A minibinder against a halobacterial nucleoside 2-deoxyribosyltransferase

A protein surface rich in carboxylates and exposed backbone is well solvated, and a partner must replace the hydrogen bonds of the water it displaces. The site considered here, on nucleoside 2-deoxyribosyltransferase from Halobacteria, posed this problem with acidic loops lying beside a small hydrophobic patch. All structures and changes in binding described here were computed, and none was measured.

Target sequence: MVHKLDMRIYFAAPLFCEAETTYNERVCGMLEERGHSVFLPQRDGYENLDDLLDDPDIDSVDEAKNEIFQLDRREILNADLLTAILDGQVPDEGVAVEIGIAHENDIPAIGLKTDQRNDPLNAMVFSPLEELTGSPAELVEAVQHYD

Starting minibinder, 94 residues: MKDFDFEKYSFETPEEIKEALEELAEVAAESDEVVAEFWDRVAEIFGPGKAYILTFRALRELIQEAKSPEEAARYKIALKKIASYGKKQIRAER

Co-folded model of the target and the binder:
């Protein structure tokens, strides 16, 4: 029997408050416990814009924003799967763009939405997903289908 | 016209899948049927989820290693066709 895959996962999620970053770390940890390699932008990407602006090779805020985008884009393109946290009154703009990048490059995207408010996902966010799950445990199971 | 010899490969290792995909890409643009049969064989061995990851990884490596834009384009065509079959099967079996 073929050995378990060490899959690379891009963790797309909002990261703008403690509730979000703490939740992301917990769900990321659940995926990592299954042996997957997770790129978690808050941990593994650029920590903030100000650190980029201290780089002598970075000339502007716009260039710094592009460096963040290019790193995240490269990490999506190198991933086997994308997982997307879709909680909130509306999906995070960055997560929606990242889902689109993954979809265009045939990288399966699996969503997690625990938010029960009556605002169904926009078709541009929902339709690119291979699956939308309702709990962290269900997300982990959906990911395991590819292993 | 070049044919694909399915009996040449066992499809049991990532390395053999990659080697087979390199050859498949020579004919992928010209034959949906050959690509579909390739997919069916790998998916039968591993199941569609794992088959998707294994074939996708191999094709991404081939694209990255390609010696010309024309060679990369052939791998991209194969990738798109395999992705289409793989997504359909994964969704149908869920």
């Amino acid at each position: 029997m073929v050995h378990k895959l060490d899959m690379r996962i891009y963790f797309a999620a909002p990261l703008f408050c403690e509730a979000e970053t703490t939740y992301n770390e917990r769900v990321c940890g659940m995926l990592e416990e299954r042996g997957h390699s997770v790129f978690l932008p808050q941990r593994d990407g650029y920590e903030n814009l100000d650190d980029l602006l201290d780089d002598p090779d970075i000339d502007s805020v716009d260039e710094a924003k592009n460096e963040i985008f290019q790193l995240d884009r490269r990490e999506i393109l190198n991933a086997d799967l994308l997982t997307a946290i879709l909680d909130g009154q509306v999906p995070d703009e960055g997560v929606a763009v990242e889902i689109g990048i993954a979809h265009e490059n045939d990288i399966p995207a699996i969503g997690l939405k625990t938010d029960q408010r009556n605002d169904p996902l926009n078709a541009m966010v929902f339709s690119p997903l291979e699956e939308l799950t309702g709990s962290p445990a269900e997300l982990v199971e959906a990911v395991q289908h590819y292993d | 016209m070049k044919d694909f010899d399915f009996e040449k490969y066992s499809f049991e290792t990532p390395e053999e899948i990659k080697e087979a995909l390199e050859e498949l890409a020579e004919v992928a643009a010209e034959s949906d049927e050959v690509v579909a049969e390739f997919w069916d064989r790998v998916a039968e061995i591993f199941g569609p989820g794992k088959a998707y990851i294994l074939t996708f990884r191999a094709l991404r490596e081939l694209i990255q290693e390609a010696k010309s834009p024309e060679e990369a384009a052939r791998y991209k065509i194969a990738l798109k066709k395999i992705a289409s079959y793989g997504k359909k099967q994964i969704r149908a079996e869920r």

The binder initially met the target mainly through its third and fourth helices. On helix 3, Ile53 lay against target Leu5, Met7, Asp80 and Tyr146, while Arg57 paired with target Asp80. On helix 4, Lys80 and Lys87 formed salt bridges with target Asp106, and Arg91 with target Glu130. Each step made several substitutions in the working design, meaning the best design so far.

In step 1, K50I with K80H appeared strongly detrimental to predicted binding. Ile50 kept the lysine's packing against target Leu5 and Asp147. His80, however, lost the salt bridge to target Asp106 and a hydrogen bond to the backbone of target Glu104, while binder Lys87 shifted its salt bridge from target Asp106 to Glu130. A short, mostly neutral histidine probably left that aspartate poorly compensated.

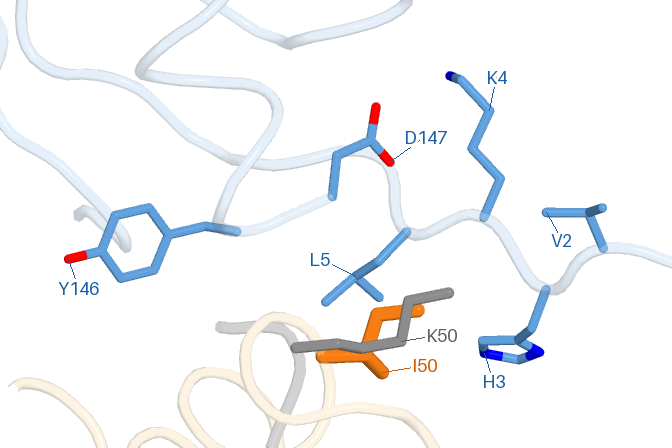
K50I is shown near target Leu5 and Asp147, with the old side chain gray, the new one orange and target residues blue. In every panel, a dashed line is a polar contact in that particular model; the description keeps to bonds found in a majority of the models.

For step 2, which combined I53L, K87R and R94N, the affinity prediction was a steep decline from the working design. The binder could no longer be placed reliably. Reshaping the hydrophobic contact at position 53 may have mattered, as may shortening Arg94, which had reached target Glu130 and Glu131 from the binder's terminal loop.

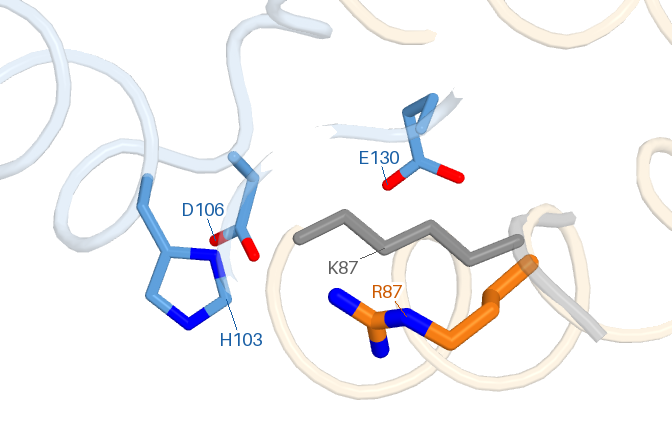
K87R is overlaid on the earlier pose near target His103, Asp106 and Glu130.

With the working design as the baseline, F46R and R57A in step 3 greatly lowered predicted affinity, and no dependable pose emerged. Phe46, on helix 2, had rested on target Val2. Arg57 had bonded to both the Asp80 carboxylate and the Asp6 backbone of the target, neither of which an alanine side chain can do.

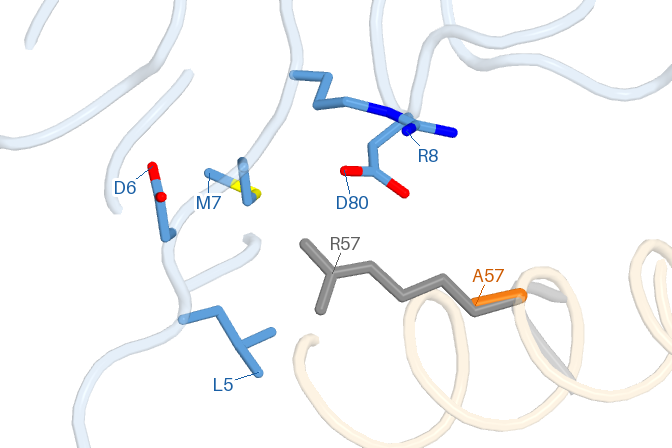
R57A is overlaid on the earlier pose near target Asp6 and Asp80.

In step 4, K50M with I53L appeared very harmful to modelled binding and left the pose uncertain. Both original residues had touched target Leu5. Leucine is about as hydrophobic as isoleucine but branches farther from the backbone, so the recurrence of I53L hinted that this patch was sensitive to shape.

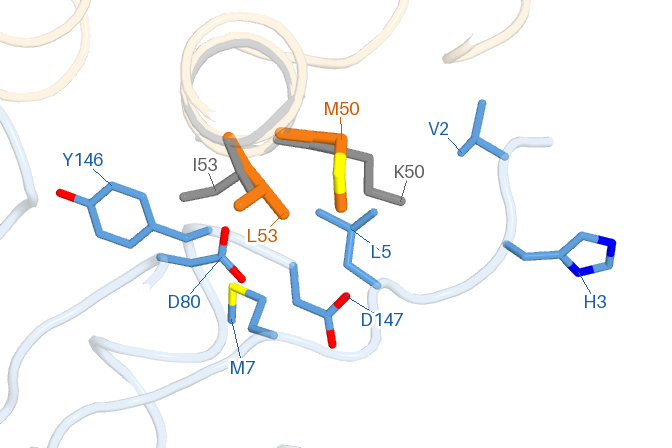
I53L and K50M are overlaid on the earlier pose near target Leu5, Met7 and Tyr146.

Step 5 combined L54A, R91K and R94W, and computed affinity fell far below that of the working design. No convincing complex was found. Leu54 had only grazed target Leu5, whereas both arginines had engaged target Glu130. Lysine keeps the charge but not the forked hydrogen bonding of arginine, and tryptophan keeps neither, which may have loosened this edge.

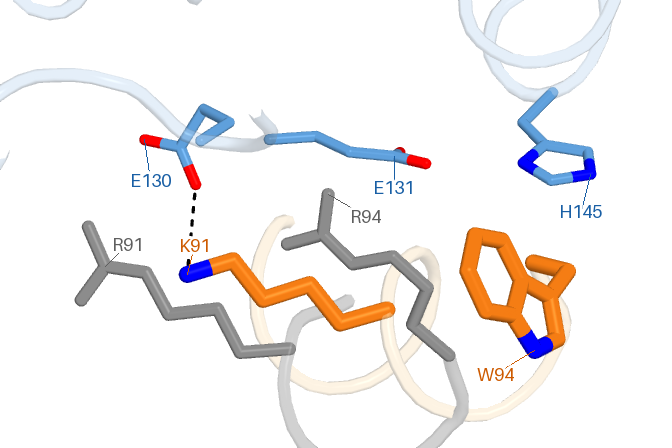
R94W and R91K are shown with target Glu130, Glu131 and His145.

Relative to the working design, R57L and A83G in step 6 sharply lowered predicted affinity. Arg57 had paired with target Asp80, and Ala83 had sat against target Asp106. The binder now lay elsewhere, with Leu57 on target Tyr46 and Leu49 and the Gly83 backbone bonded to target Lys65. Replacing a cation with a hydrocarbon plausibly favored this greasier surface.

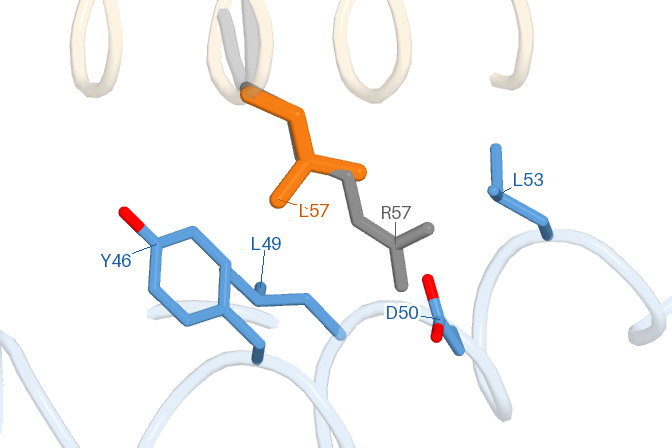
R57L is shown near target Tyr46 and Leu49, with the two binders superimposed.

In step 7, I53V, R60N and K87N appeared highly detrimental to predicted binding. The binder again moved, and Val53 met target Leu52 and Leu53. Gone were the hydrogen bond from Arg60 to the backbone of target Leu77 and the salt bridge from Lys87 to target Asp106. The shorter side chains may have lacked the reach for the original site.

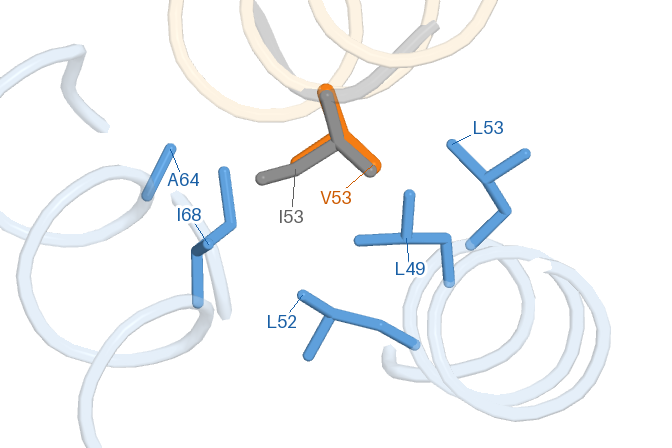
I53V is shown near target Leu52 and Leu53, with the two binders superimposed.

For R60A with R91E, in step 8, the prediction was a decline in affinity. In an altered pose, Ala60 only brushed target Tyr46 and Glu91 had no stable partner. Reversing the charge at position 91 would have turned attraction to target Glu130 into repulsion, although the backbone bond of Arg60 was lost at the same time.

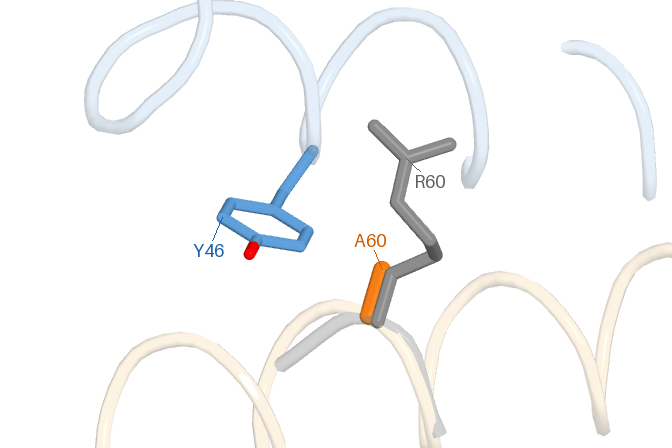
R60A is shown near target Tyr46, with the two binders superimposed.

Against the same baseline, G49M, F56N and R57K in step 9 greatly reduced expected affinity, leaving no trustworthy pose. All three lay on helix 3. Gly49 had sat close to target His145 and Tyr146, where methionine may not have fitted. Phe56 had covered target Asn105 through Ile107, and lysine may not have reproduced the dual bonding of Arg57. These effects could not be separated.

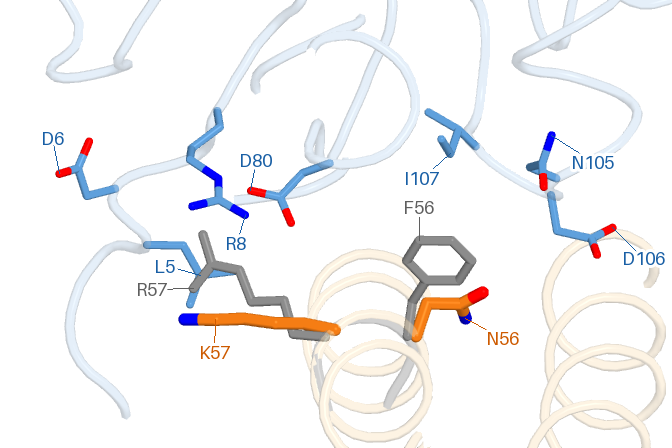
R57K and F56N are overlaid on the earlier pose near target Asp6, Asp80 and Asp106.

In step 10, R57Y, R60H and I90V appeared severely damaging to modelled binding. The binder relocated, with Tyr57 among target Tyr46, Leu49, Leu52 and Ile68. His60 made only glancing contact, and Val90 lost the packing of Ile90 on target Tyr146. As in step 6, removing Arg57 accompanied a move to a hydrophobic surface, suggesting that its charge helped specify the site.

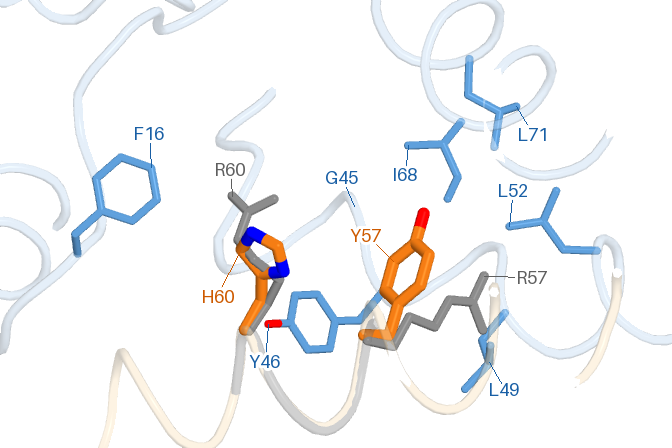
R57Y and R60H are shown near target Tyr46, Leu49, Leu52 and Ile68, with the two binders superimposed.

Step 11 paired A72K with I77L, and predicted affinity showed no real departure from the working design. Neither helix 4 position held a lasting contact with the target before or after, which probably explained the indifference. The pair was not kept.

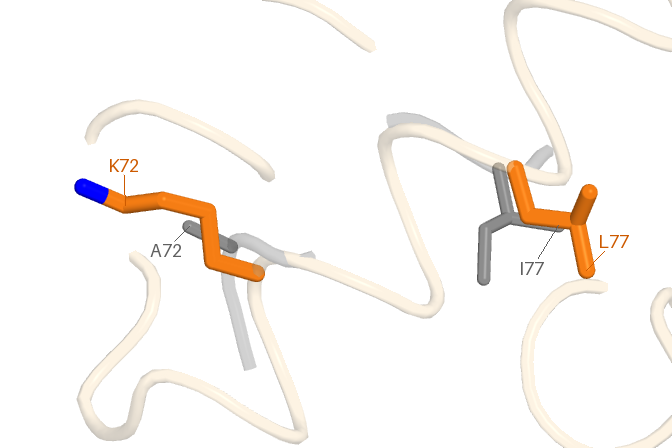
A72K and I77L are shown, with no target residue near enough to draw.

Compared with the working design, I90A and R94S in step 12 lowered computed affinity. Ala90 scarcely reached target Tyr146, against which isoleucine had packed. Ser94 gave up both the hydrogen bond to the backbone of target Glu130 and the contact with target Glu131. Side-chain length seemed useful at this end of the binder.

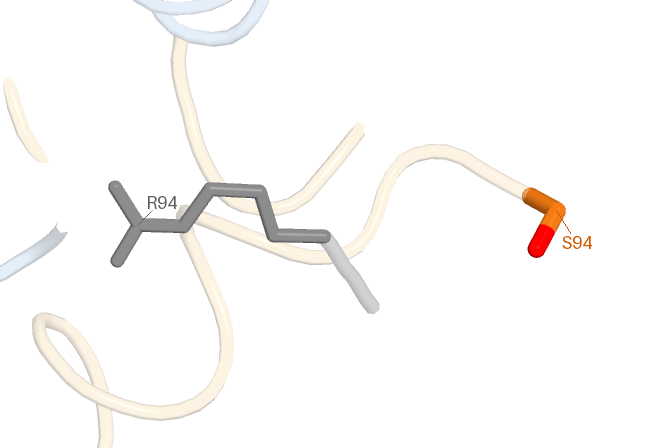
R94S is shown with the two binders superimposed and no target residue near enough to draw.

In step 13, G49A with A83E appeared strongly detrimental to predicted binding, and the binder found no well-defined position. Glutamate at 83 would have brought a carboxylate against target Asp106, where a methyl group had been. Even alanine at 49 might have crowded target His145 and Tyr146.

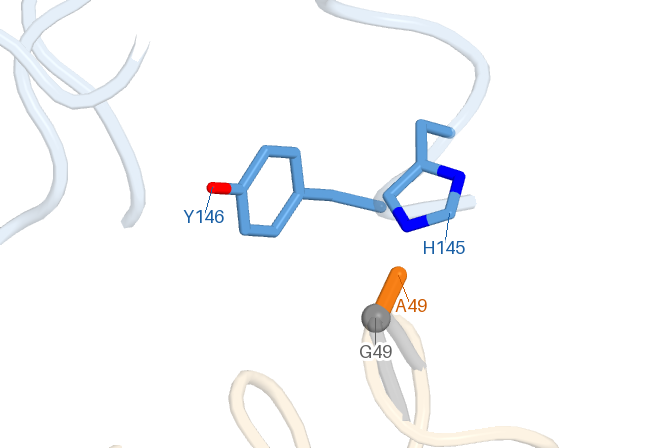
G49A is overlaid on the earlier pose near target His145 and Tyr146.

For G49V with I53Y, in step 14, the affinity prediction was a large decline. The pose was unresolved, but both substitutions added bulk facing target Tyr146. Crowding that held helix 3 away from the hydrophobic patch was a reasonable explanation.

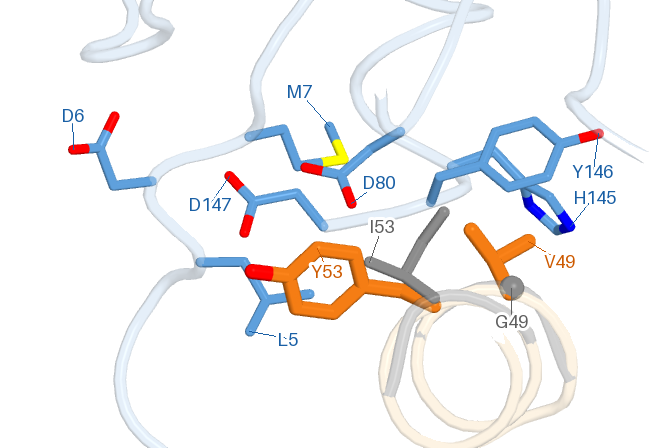
I53Y and G49V are overlaid on the earlier pose near target Leu5, Met7 and Tyr146.

With the working design as the baseline, F56E and K87D in step 15 drastically lowered predicted affinity and gave no credible placement. Phe56 had packed against target Asp106, and Lys87 had paired with it while touching target Glu130. New negative charges there were probably repelled.

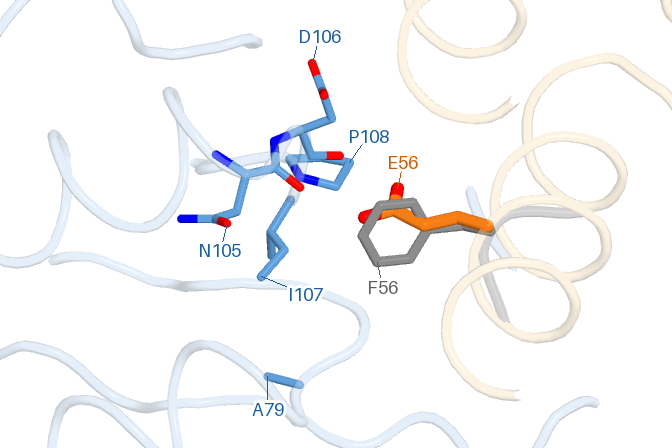
F56E is overlaid on the earlier pose near target Asn105, Asp106 and Ile107.

In step 16, L79K with K87R appeared beneficial to predicted binding. Where Lys87 had formed a salt bridge only with target Asp106, Arg87 bridged target Asp106 and Glu130 and hydrogen-bonded to the side chain and backbone of target His103. Lys79 traded leucine's packing on target Asp106 for a light touch on target Asn105. The broad guanidinium group seemed well suited to this cluster of acceptors, although the added charge at 79 may also have helped. The result suggested that the other substitutions had caused the decline in step 2. This variant became the working design.

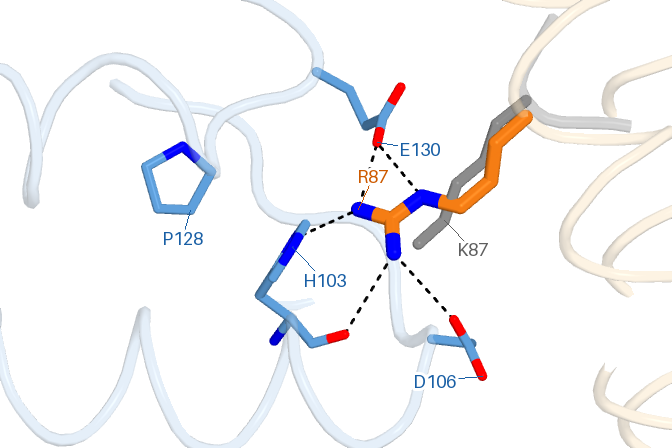
K87R is shown with target His103, Asp106, Pro128 and Glu130.

Step 17 combined E19K, W39F and A72L, and computed affinity stayed about level with the new working design. These positions, on helices 1, 2 and 4, made no persistent target contact in either form. Small shifts elsewhere, including a bond from Arg60 to the backbone of target Asn78, brought no evident net gain, and the substitutions were dropped.

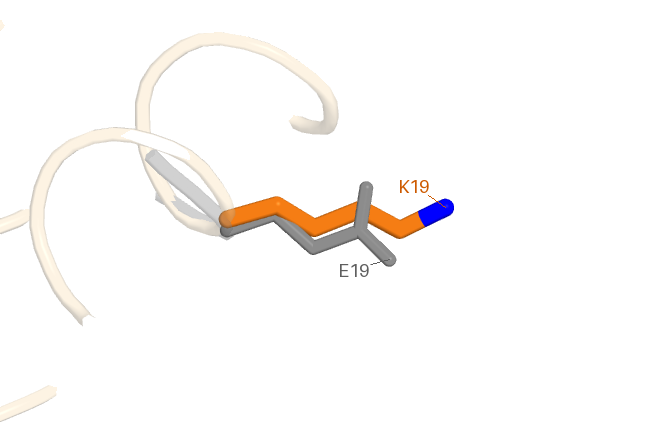
E19K is shown, with no target residue near enough to draw.

Relative to the working design, E44K, K50P and F56N in step 18 raised predicted affinity, and all were kept. Pro50 lost the lysine's hydrogen bonds to the backbone of target Val2, His3 and Asp147, but packed on target Tyr146 as well as Leu5 and Asp147. Asn56 replaced aromatic packing on target Asp106 with a hydrogen bond to its backbone, and Ile53 gained contact with target Met7 and Leu81. Helix 3 may thus have settled more closely onto the site. Lys44 had no steady partner, though its charge may have suited the acidic target. No single substitution could be credited, but F56N now seemed an unlikely sole cause of the decline in step 9.

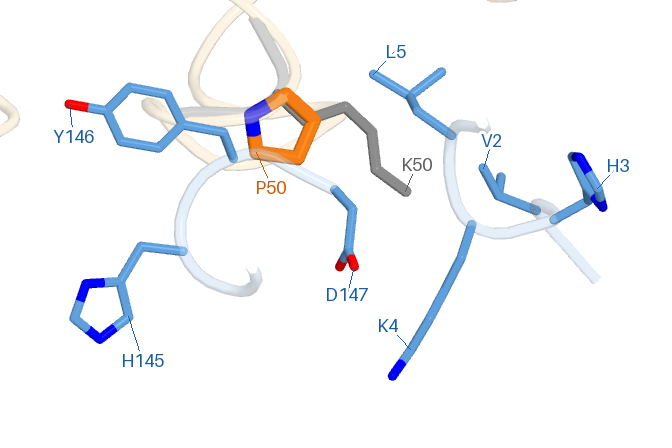
K50P is shown with target Leu5, Tyr146 and Asp147.

The best design overall came from step 18. It carried E44K, K50P, F56N, L79K and K87R, had a confidently modelled interface, and was predicted to bind better than the starting design.

Final sequence: MKDFDFEKYSFETPEEIKEALEELAEVAAESDEVVAEFWDRVAKIFGPGPAYILTNRALRELIQEAKSPEEAARYKIAKKKIASYGRKQIRAER

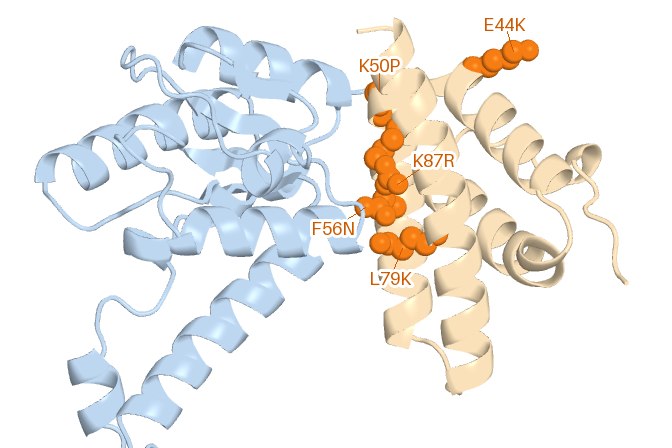
The final complex is shown with the target pale blue, the binder pale orange and the side chains that differ from the start as orange spheres.

At the hydrophobic patch formed by target Leu5, Met7 and Tyr146, the predictions favored compact, closely fitted binder residues: Gly49, Pro50 and Ile53, with Ile90 alongside. Around it they favored long cations, with Arg57 and Arg60 facing target Asp80, Lys80 and Arg87 facing target Asp106, and Arg91 and Arg94 facing target Glu130. Binder Tyr52, Asn56 and Lys79 supplied hydrogen bonds to the backbone of target Asn105 and Asp106, and Ala83 stayed small beside that loop.

Because substitutions always came in groups, each of these preferences remained an inference. The predictions disfavored designs that enlarged binder position 49, reshaped Ile53, replaced Arg57, shortened the contacting cations, or put carboxylates at 56, 83, 87 or 91. Steps confined to positions away from the interface made little predicted difference.